The target is a DUF4160 domain-containing protein from Brevundimonas.

Target sequence: MPTILQIGPYRFFFYSHEPNEPPHIHVASGRATAKVWTGTVSLARSKGFPAHELGAIIRLVRSNRELFLEAWHDHFGASPNI

Starting nanobody, numbered sequentially along the chain: QVQLVESGGGLVQAGDSLRLSCAASGRTSSRDATGWFRQALGKEREFVAVIIRRPGSTYYTDSVKGRFTISRDNAKNTVYLQMNSLKPEDTAVYYCARHDPGGFLNISAPSSYDYWGQGTQVTVSS

Predicted structure:
Amino acid sequence: MPTILQIGPYRFFFYSHEPNEPPHIHVASGRATAKVWTGTVSLARSKGFPAHELGAIIRLVRSNRELFLEAWHDHFGASPNI
Amino acid sequence: QVQLVESGGGLVQAGDSLRLSCAASGRTSSRDATGWFRQALGKEREFVAVIIRRPGSTYYTDSVKGRFTISRDNAKNTVYLQMNSLKPEDTAVYYCARHDPGGFLNISAPSSYDYWGQGTQVTVSS
């Protein structure tokens, strides 16, 4: 599980085996987890976060959308065989 | 390599403003991040603020929110920390630091930053 960014209590990461989905980012804080589609910046699913934290999470993903999309591409996208 | 040089520190009175500068030389990345940390006498180095180059998002420690502003001048390869309404508790050596992409960034962790300046003293008297 490569962690990409941590801001306060929120840790943003990928699972290493997600090649068949659109770009997304997982967010964890303690036992709470969420999955956010990074293309549309929309919540895919959530467990354990109250509504005000989900709002903050969406704003954080929106603010770092390009960072997460580029990291996704670097990790899961085309690997040049050079 | 990247070299970072802070400037703009000094002795001021409570309520005053200062602007710190962090001039960088060497290569930059479109995805780097530049932060400010401070260390008061006898304390650990603590996070103050960070700007992530793309898309320019900024984050602050709670005690400086609303008083400090981090900004970037890409043409000068310089990051600024505008410090308003200074308090004696802001007295510290201020360091700028750079995170290069390719690794994990915990914005508040000094260990996430690859390059550090030598620091500039800010002293706020009552």
């Amino acid at each position: 599980m490569p962690t990409i960014l941590q801001i306060g209590p929120y840790r943003f990461f990928f699972y290493s085996h997600e090649p068949n989905e659109p770009p997304h980012i997982h967010v964890a804080s303690g036992r709470a987890t969420a999955k956010v589609w990074t293309g549309t910046v929309s919540l895919a699913r959530s467990k354990g976060f109250p509504a005000h934290e989900l709002g903050a999470i969406i704003r954080l993903v929106r603010s770092n959308r390009e960072l997460f999309l580029e990291a996704w591409h670097d990790h899961f996208g085309a690997s040049p065989n050079i | 390599q990247v070299q970072l040089v802070e400037s703009g520190g000094g002795l001021v009175q409570a309520g005053d403003s200062l602007r710190l500068s962090c001039a960088a030389s060497g290569r930059t990345s479109s995805r780097d991040a530049t932060g400010w940390f401070r260390q008061a006498l006898g304390k650990e180095r603590e996070f103050v603020a960070v700007i992530i180059r793309r898309p320019g998002s900024t984050y602050y420690t709670d005690s400086v929110k609303g008083r400090f502003t981090i900004s970037r001048d890409n043409a000068k390869n310089t990051v600024y920390l505008q410090m308003n309404s200074l308090k004696p508790e802001d007295t510290a050596v201020y360091y700028c630091a750079r995170h290069d992409p390719g690794g994990f960034l915990n914005i508040s962790a000094p260990s996430s930053y690859d390059y550090w300046g030598q620091g500039t003293q800010v002293t706020v008297s009552s």

All structures and binding outcomes here are computed predictions, judged by how a model scores the interface rather than by experiment.

## Mutant 1: Leu105 and Ile107

What happens when the nanobody's CDR3 loop takes Leu105 to Trp and Ile107 to Gln? Leu105 makes backbone hydrogen bonds with target Ile4 and Gln6 and rests on Leu5, while the binder's Ile107 pairs with the backbone of target Gln6 and touches Ile7.

Predicted binding is weaker, and the model finds no reliable pose. The bulky ring or the polar amide may disturb the loop's fit along the target's strand.

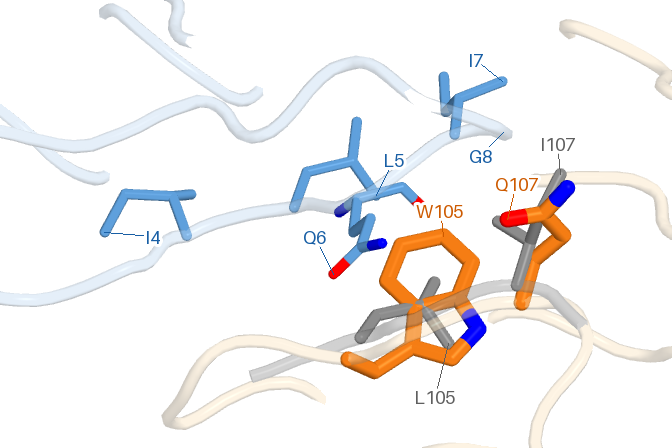
Leu105 to Trp and Ile107 to Gln are overlaid on the parent's pose, with old side chains gray, new ones orange and target Ile4 through Gly8 blue. These views use one predicted model apiece and draw its polar contacts as dashes; some don't hold up in repeat predictions, and the text doesn't count them.

## Mutant 2: Arg31 and Pro55

How about Arg31 to Asp in CDR1 and Pro55 to Tyr in CDR2? The original residues touch Glu70 and Ser63, respectively, on the target's helical surface.

This mutant is inferior by the score, and its placement is uncertain. An aspartate might be repelled by target Glu70, though the large tyrosine could also be responsible.

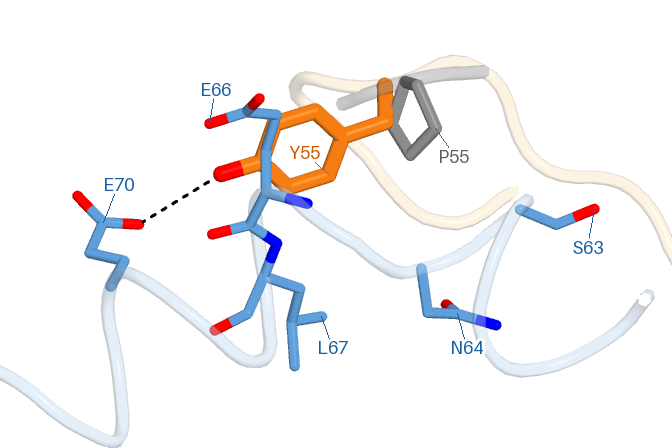
Pro55 to Tyr is shown with target Ser63, Asn64, Glu66, Leu67 and Glu70.

## Mutant 3: Phe104 and Leu105

What do Phe104 to Trp and Leu105 to Ile do? Phe104 lies across target Thr3, Leu5 and Gln6, next to the backbone bonds made by the binder's Leu105.

They are predicted to diminish binding, leaving no clear binding mode. Both residues stay hydrophobic, which suggests that shape matters along this strand.

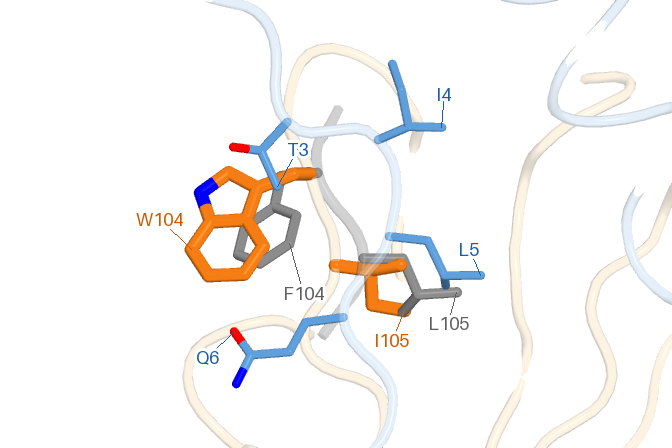
Phe104 to Trp and Leu105 to Ile appear beside target Thr3 through Gln6.

## Mutant 4: Ser57 and Leu105

How does Ser57 to Asn fare with Leu105 to Tyr? Ser57, in CDR2, hydrogen-bonds to target Asn64, and Leu105 sits against target Leu5.

Predicted binding weakens, so the starting nanobody remains the parent sequence. No dependable pose emerges, but a rigid tyrosine ring may fit poorly where leucine sat.

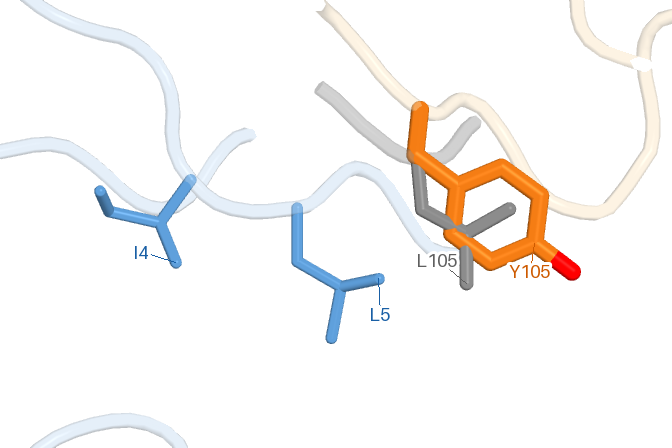
Leu105 to Tyr is drawn with target Ile4 and Leu5.

## Mutant 5: Arg31 and Arg53

What follows from Arg31 to Lys and Arg53 to Trp? Arg31 leans on target Glu70, whereas Arg53, in CDR2, has no consistent partner.

The mutant is superior by the score and becomes the parent sequence. Lys31 forms a salt bridge with target Glu70, and Trp53 packs against the same residue. The binder's Arg54 loses its own bridge to that glutamate, while Ser57 gains a hydrogen bond to the backbone of target Ser63. Better charge pairing and added aromatic surface could both contribute.

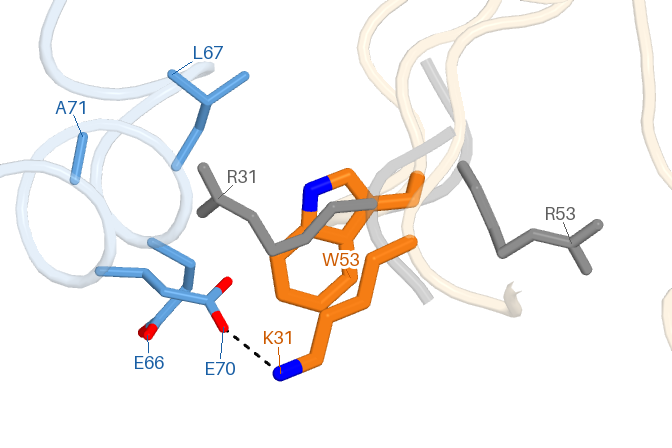
Arg31 to Lys and Arg53 to Trp are shown with target Glu66, Leu67, Glu70 and Ala71.

## Mutant 6: Ser57 and Gly103

What about Ser57 to Ile and Gly103 to Tyr? Ser57 bonds to the backbone of target Ser63, and Gly103, in CDR3, just grazes target Ile4.

Predicted binding is much weaker, with no settled pose. Isoleucine lacks serine's hydrogen-bonding hydroxyl, and replacing glycine may restrict the shape of CDR3.

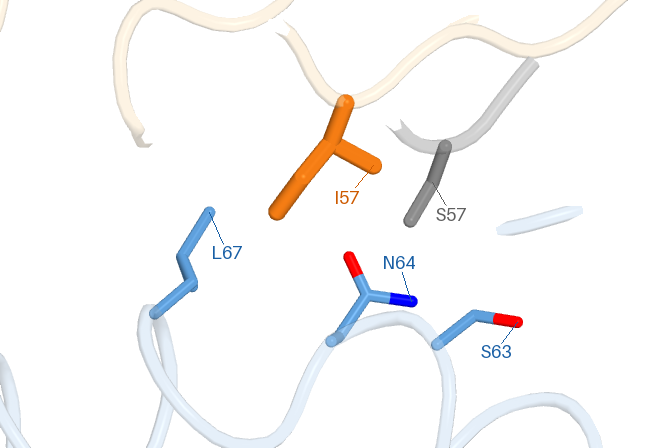
Ser57 to Ile appears with target Ser63, Asn64 and Leu67.

## Mutant 7: Pro55 and Gly102

Do Pro55 to Ser and Gly102 to Gln make a difference? Pro55 now only brushes target Ser63, and Gly102 makes no lasting contact.

The pair is far inferior by the score. Ser55 skims target Ser63 and Asn64 and Gln102 finds no steady partner, which explains little. However, the binder's Leu105 loses its backbone bond to target Ile4, hinting that the proline or glycine helps set loop geometry.

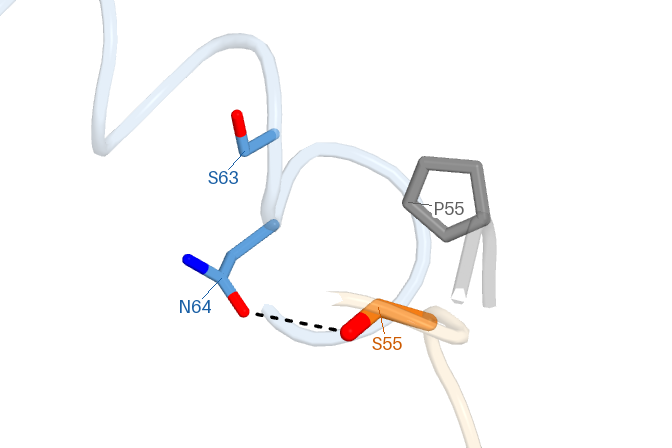
Pro55 to Ser is drawn beside target Ser63 and Asn64.

## Mutant 8: Pro55 and Tyr59

Where do Pro55 to Ala and Tyr59 to Lys lead? Pro55 hardly reaches target Ser63, but Tyr59, also in CDR2, covers target Ile7 and Leu60 and hydrogen-bonds to Asn64.

They are predicted to diminish binding sharply, and the nanobody cannot be placed with confidence. Lysine is probably a poor substitute for a ring that spans two hydrophobic side chains.

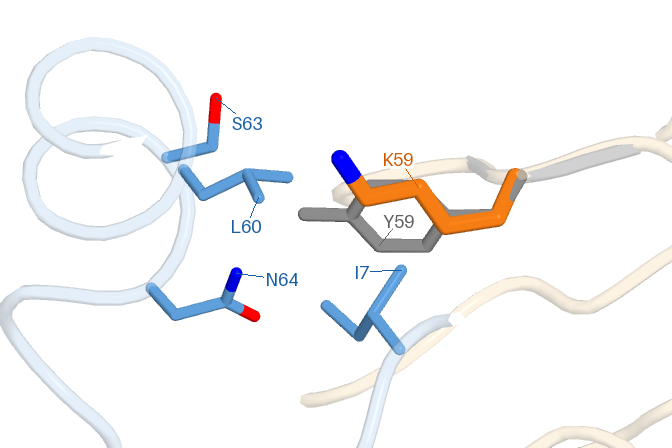
Tyr59 to Lys is overlaid on the parent's pose, with target Ile7, Leu60, Ser63 and Asn64.

## Mutant 9: Arg54 and Ile107

What if two side chains shrink, through Arg54 to Thr and Ile107 to Val? Arg54 has only a glancing contact with target Glu66, while Ile107 holds target Gln6 and Ile7.

Predicted binding is much stronger, and both mutations join the parent sequence. Thr54 hydrogen-bonds to target Asn64 and the Ser63 backbone, nestling against Asn64, Glu66 and Leu67. The binder's Ser57 gives up its bond to that backbone, and Val107 keeps isoleucine's contacts. A short polar residue seems to suit the helix, although threonine's effect is not isolated.

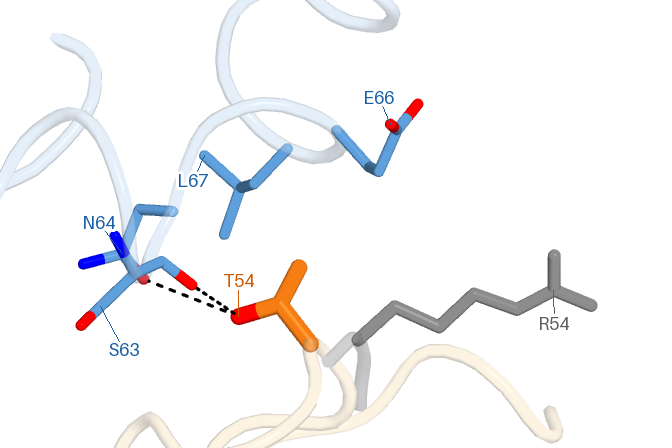
Arg54 to Thr is shown with target Ser63, Asn64, Glu66 and Leu67.

## Mutant 10: Ile52 and Ser57

How does CDR2 respond to Ile52 to Leu and Ser57 to Arg? Ile52 lightly touches target Leu5, Asn64 and Leu67, and Ser57 bonds to target Asn64.

By the score, this mutant is greatly inferior, and it lacks a trustworthy pose. Arginine may be too long for serine's place, or leucine's different branching may shift the loop.

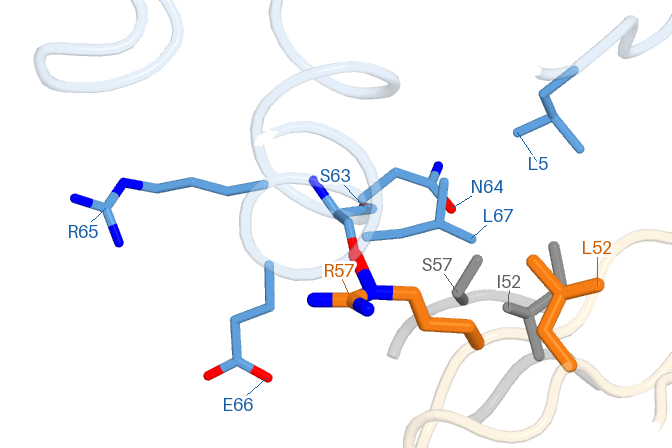
Ile52 to Leu and Ser57 to Arg appear with target Leu5 and Ser63 through Leu67.

## Mutant 11: Thr54 and Val107

What comes of Thr54 to Ile and Val107 to Ile? Thr54 hydrogen-bonds to target Ser63 and Asn64, and Val107 lies along target Gln6 and Ile7.

Predicted binding is weaker. Ile54 still meets target Asn64, Glu66 and Leu67 but loses threonine's hydrogen bonds, and the binder's Trp53 loses a contact with target Leu67. Since Ile107 keeps valine's contacts, the missing hydroxyl is the likelier cause.

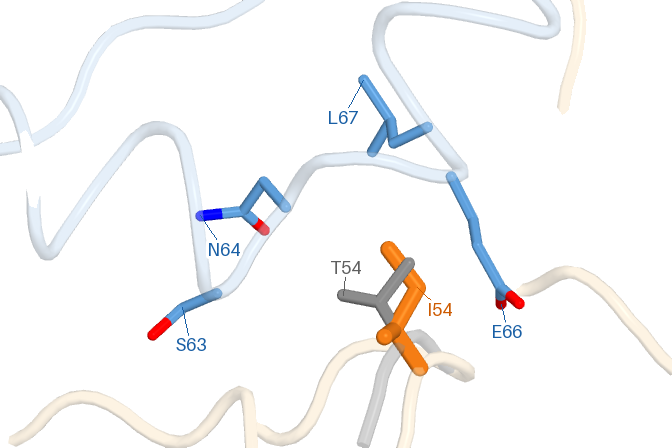
Thr54 to Ile is drawn with target Ser63, Asn64, Glu66 and Leu67.

## Mutant 12: Ile52 and Val107

And Ile52 to Gln with Val107 to Tyr? Ile52 sits at the edge of target Leu5, Asn64 and Leu67, while Val107 pairs with target Gln6 and presses on Ile7.

The combination is predicted to diminish binding greatly, and its pose is unresolved. Tyrosine could crowd the strand, and glutamine brings a polar group near two target leucines.

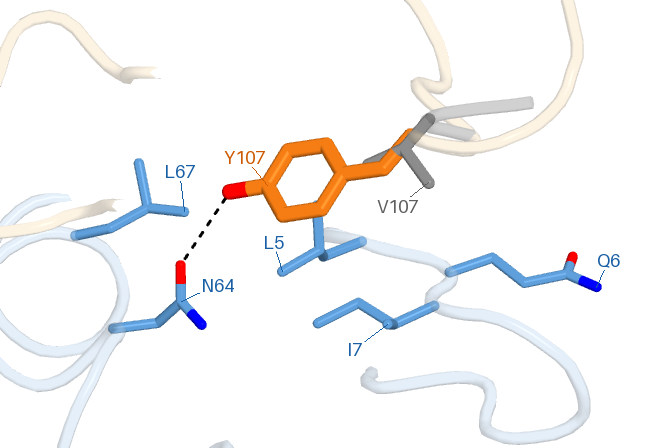
Val107 to Tyr is shown with target Leu5, Gln6, Ile7, Asn64 and Leu67.

## Mutant 13: Leu105 and Asn106

What is the effect of Leu105 to Phe and Asn106 to Asp? Leu105 pairs with the target strand over Leu5, and its neighbor Asn106 rests against target Gln6.

Predicted binding is far weaker, without a convincing complex. Either the larger ring or the new negative charge might unsettle the backbone pairing.

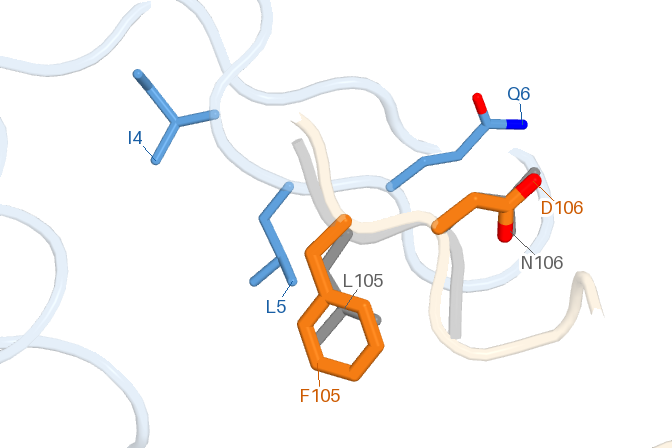
Leu105 to Phe and Asn106 to Asp appear beside target Ile4, Leu5 and Gln6.

## Mutant 14: Trp53 and Val107

How do Trp53 to Tyr and Val107 to Ser compare with the parent sequence? Trp53 now spreads over target Glu66, Leu67 and Glu70, and Val107 contacts target Gln6 and Ile7.

They are markedly inferior by the score, and the model settles on no orientation. Both mutations remove nonpolar surface, which plausibly loosens packing on the helix and the strand.

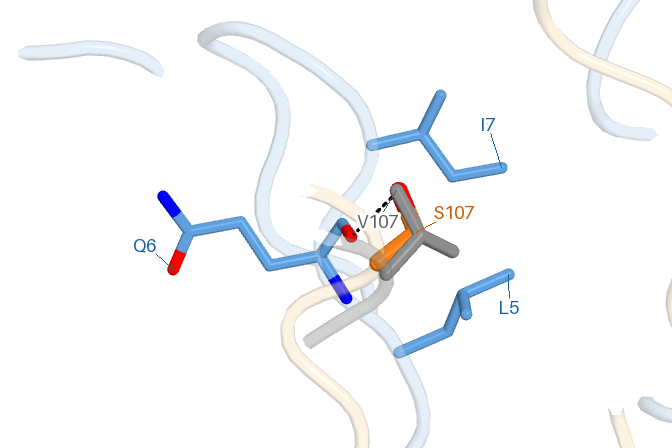
Val107 to Ser is drawn with target Leu5, Gln6 and Ile7.

## Mutant 15: Lys31 and Phe104

What happens with Lys31 to Arg and Phe104 to Leu? Lys31 forms the salt bridge to target Glu70, and Phe104 stretches over target Thr3 through Gln6.

Much weaker binding is predicted, with no reliable pose. The starting nanobody docks with Arg31, so losing the phenyl ring may be the bigger problem, but the effects cannot be separated.

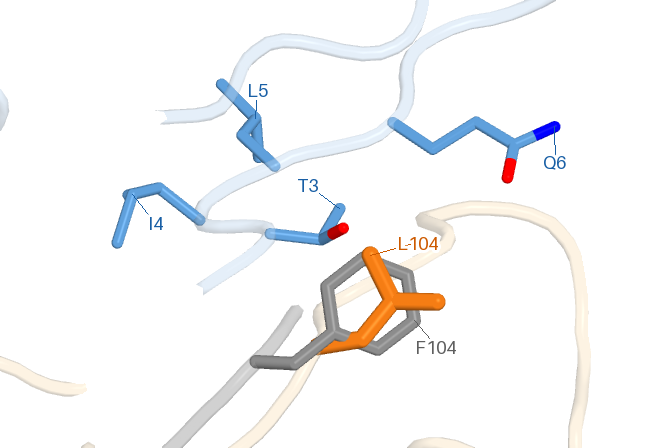
Phe104 to Leu is shown with target Thr3 through Gln6.

## Mutant 16: Leu105 and Asn106

What does Asn106 to Asp do when paired with Leu105 to Ile? In the parent sequence, Asn106 touches target Gln6 and Leu105 lies on target Leu5.

This mutant is far inferior by the score, and its position is uncertain. Isoleucine branches close to the backbone and may fit the strand badly, while aspartate adds a charge with no obvious partner.

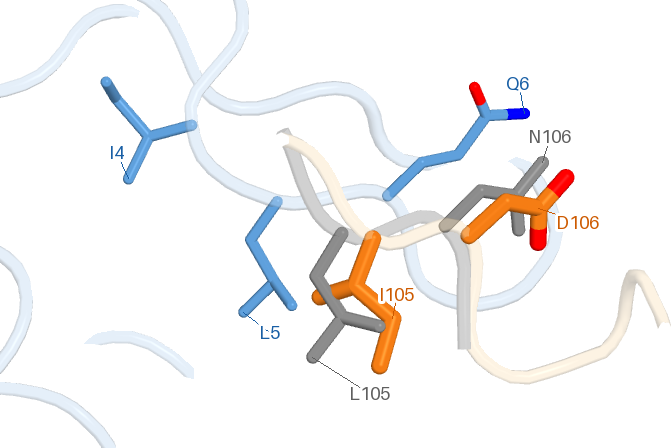
Leu105 to Ile and Asn106 to Asp are drawn with target Ile4, Leu5 and Gln6.

## Mutant 17: Ser57 and Val107

How about Ser57 to Asn with Val107 to Ile? Ser57 hydrogen-bonds to target Asn64, and Val107 meets target Gln6 and Ile7.

These mutations are predicted to boost binding, giving a new parent sequence. Asn57 keeps the bond to target Asn64, touches Ser63 and bonds to its backbone, while the binder's Thr54 lets go of target Asn64. Ile107 has the same partners as valine. The longer amide may bridge the helix better, which would suggest that mutant 4, also carrying Asn57, suffers from its Tyr105 or its different background.

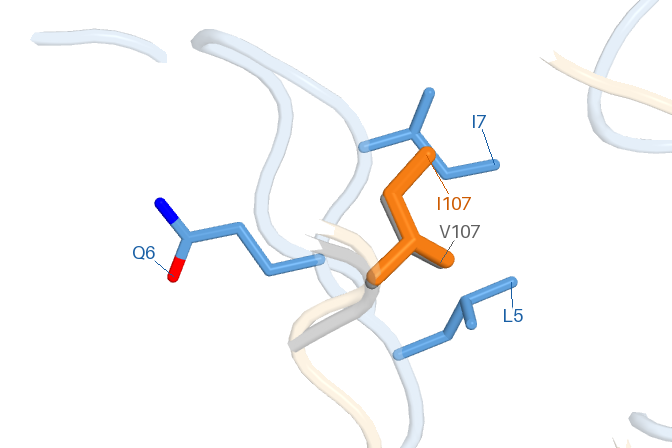
Val107 to Ile appears with target Leu5, Gln6 and Ile7.

## Mutant 18: Phe104 and Ile107

What do Phe104 to Gln and Ile107 to Leu bring? Phe104 covers target Thr3 through Gln6, and Ile107 engages target Gln6 and Ile7.

Predicted binding is much weaker. Gln104 hydrogen-bonds to the backbone of target Thr3 but packs against that residue alone. Leu107 retains isoleucine's contacts and adds target Leu5. The new contacts apparently cannot replace the ring's broad coverage.

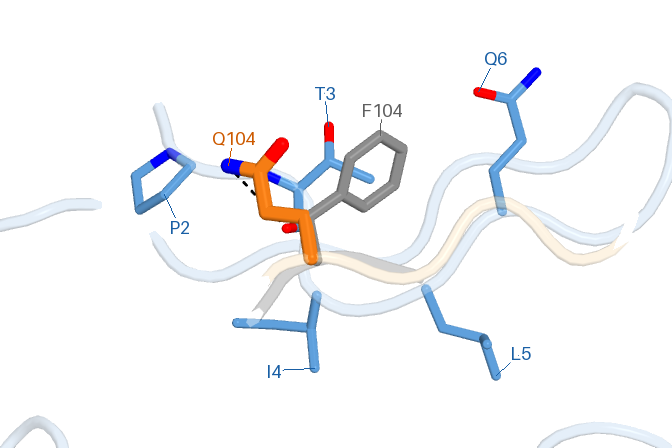
Phe104 to Gln is shown with target Pro2 through Gln6.

## Mutant 19: Lys31 and Leu105

Where do Lys31 to Leu and Leu105 to Val leave the nanobody? Lys31 pairs its charge with target Glu70, and Leu105 lines target Ile4 through Gln6.

The mutant is greatly inferior by the score and has no well-defined pose. Leucine cannot make the salt bridge, and valine may be too short to pack well against target Leu5.

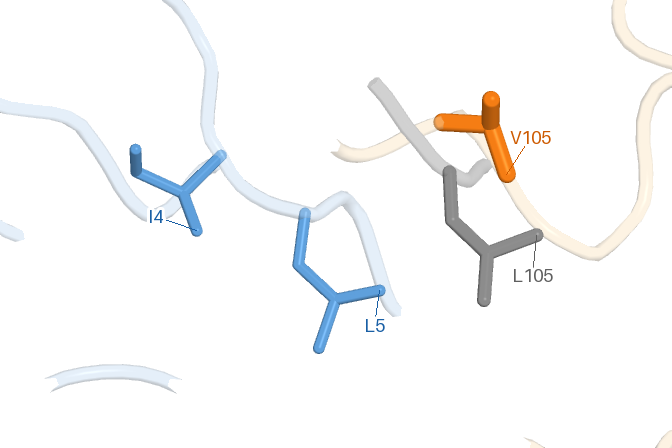
Leu105 to Val is drawn beside target Ile4 and Leu5.

## What this target wants

The best design is mutant 17, far superior by the score to the starting nanobody and with a confidently modelled interface. It carries Arg31 to Lys, Arg53 to Trp, Arg54 to Thr and Ser57 to Asn, with position 107 back at isoleucine.

Final sequence: QVQLVESGGGLVQAGDSLRLSCAASGRTSSKDATGWFRQALGKEREFVAVIIWTPGNTYYTDSVKGRFTISRDNAKNTVYLQMNSLKPEDTAVYYCARHDPGGFLNISAPSSYDYWGQGTQVTVSS

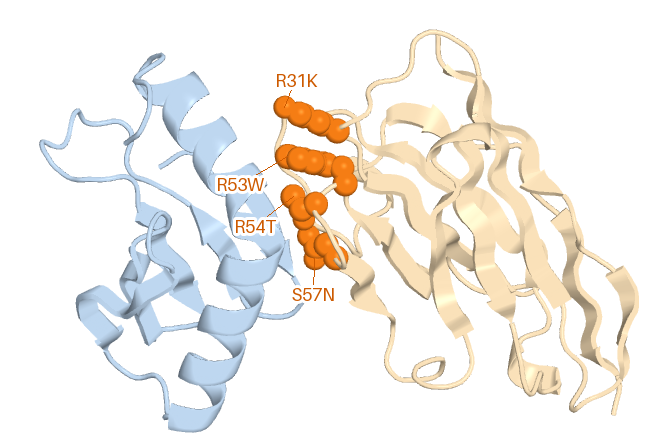
The final complex has the target in pale blue and the binder in pale orange, with side chains that differ from the start as orange spheres.

Along the target's strand, the predictions favor a CDR3 that pairs backbone to backbone with Ile4 and Gln6. On the binder, that means a phenyl ring at 104, leucine at 105, neutral asparagine at 106, and isoleucine or valine at 107. The binder's Tyr59 links this region to the helical surface by touching target Ile7, Leu60 and Asn64.

On that helical surface, where the improved mutants make their new contacts, the predictions favor compact hydrogen-bonding residues, Thr54 and Asn57, facing target Ser63 and Asn64. They also favor the broad ring of Trp53 over target Glu66, Leu67 and Glu70, and the positive charge of Lys31 beside target Glu70.

They disfavor replacing the binder's Leu105 or Phe104, even conservatively, along with polar or aromatic residues at 107, aspartate at 106, lysine at 59 and isoleucine at 54 or 57. Mutants that alter Pro55, Gly102 or Gly103 also score poorly, although these residues have little contact with the target. Because every mutant carries two mutations, each of these single-position preferences remains an inference.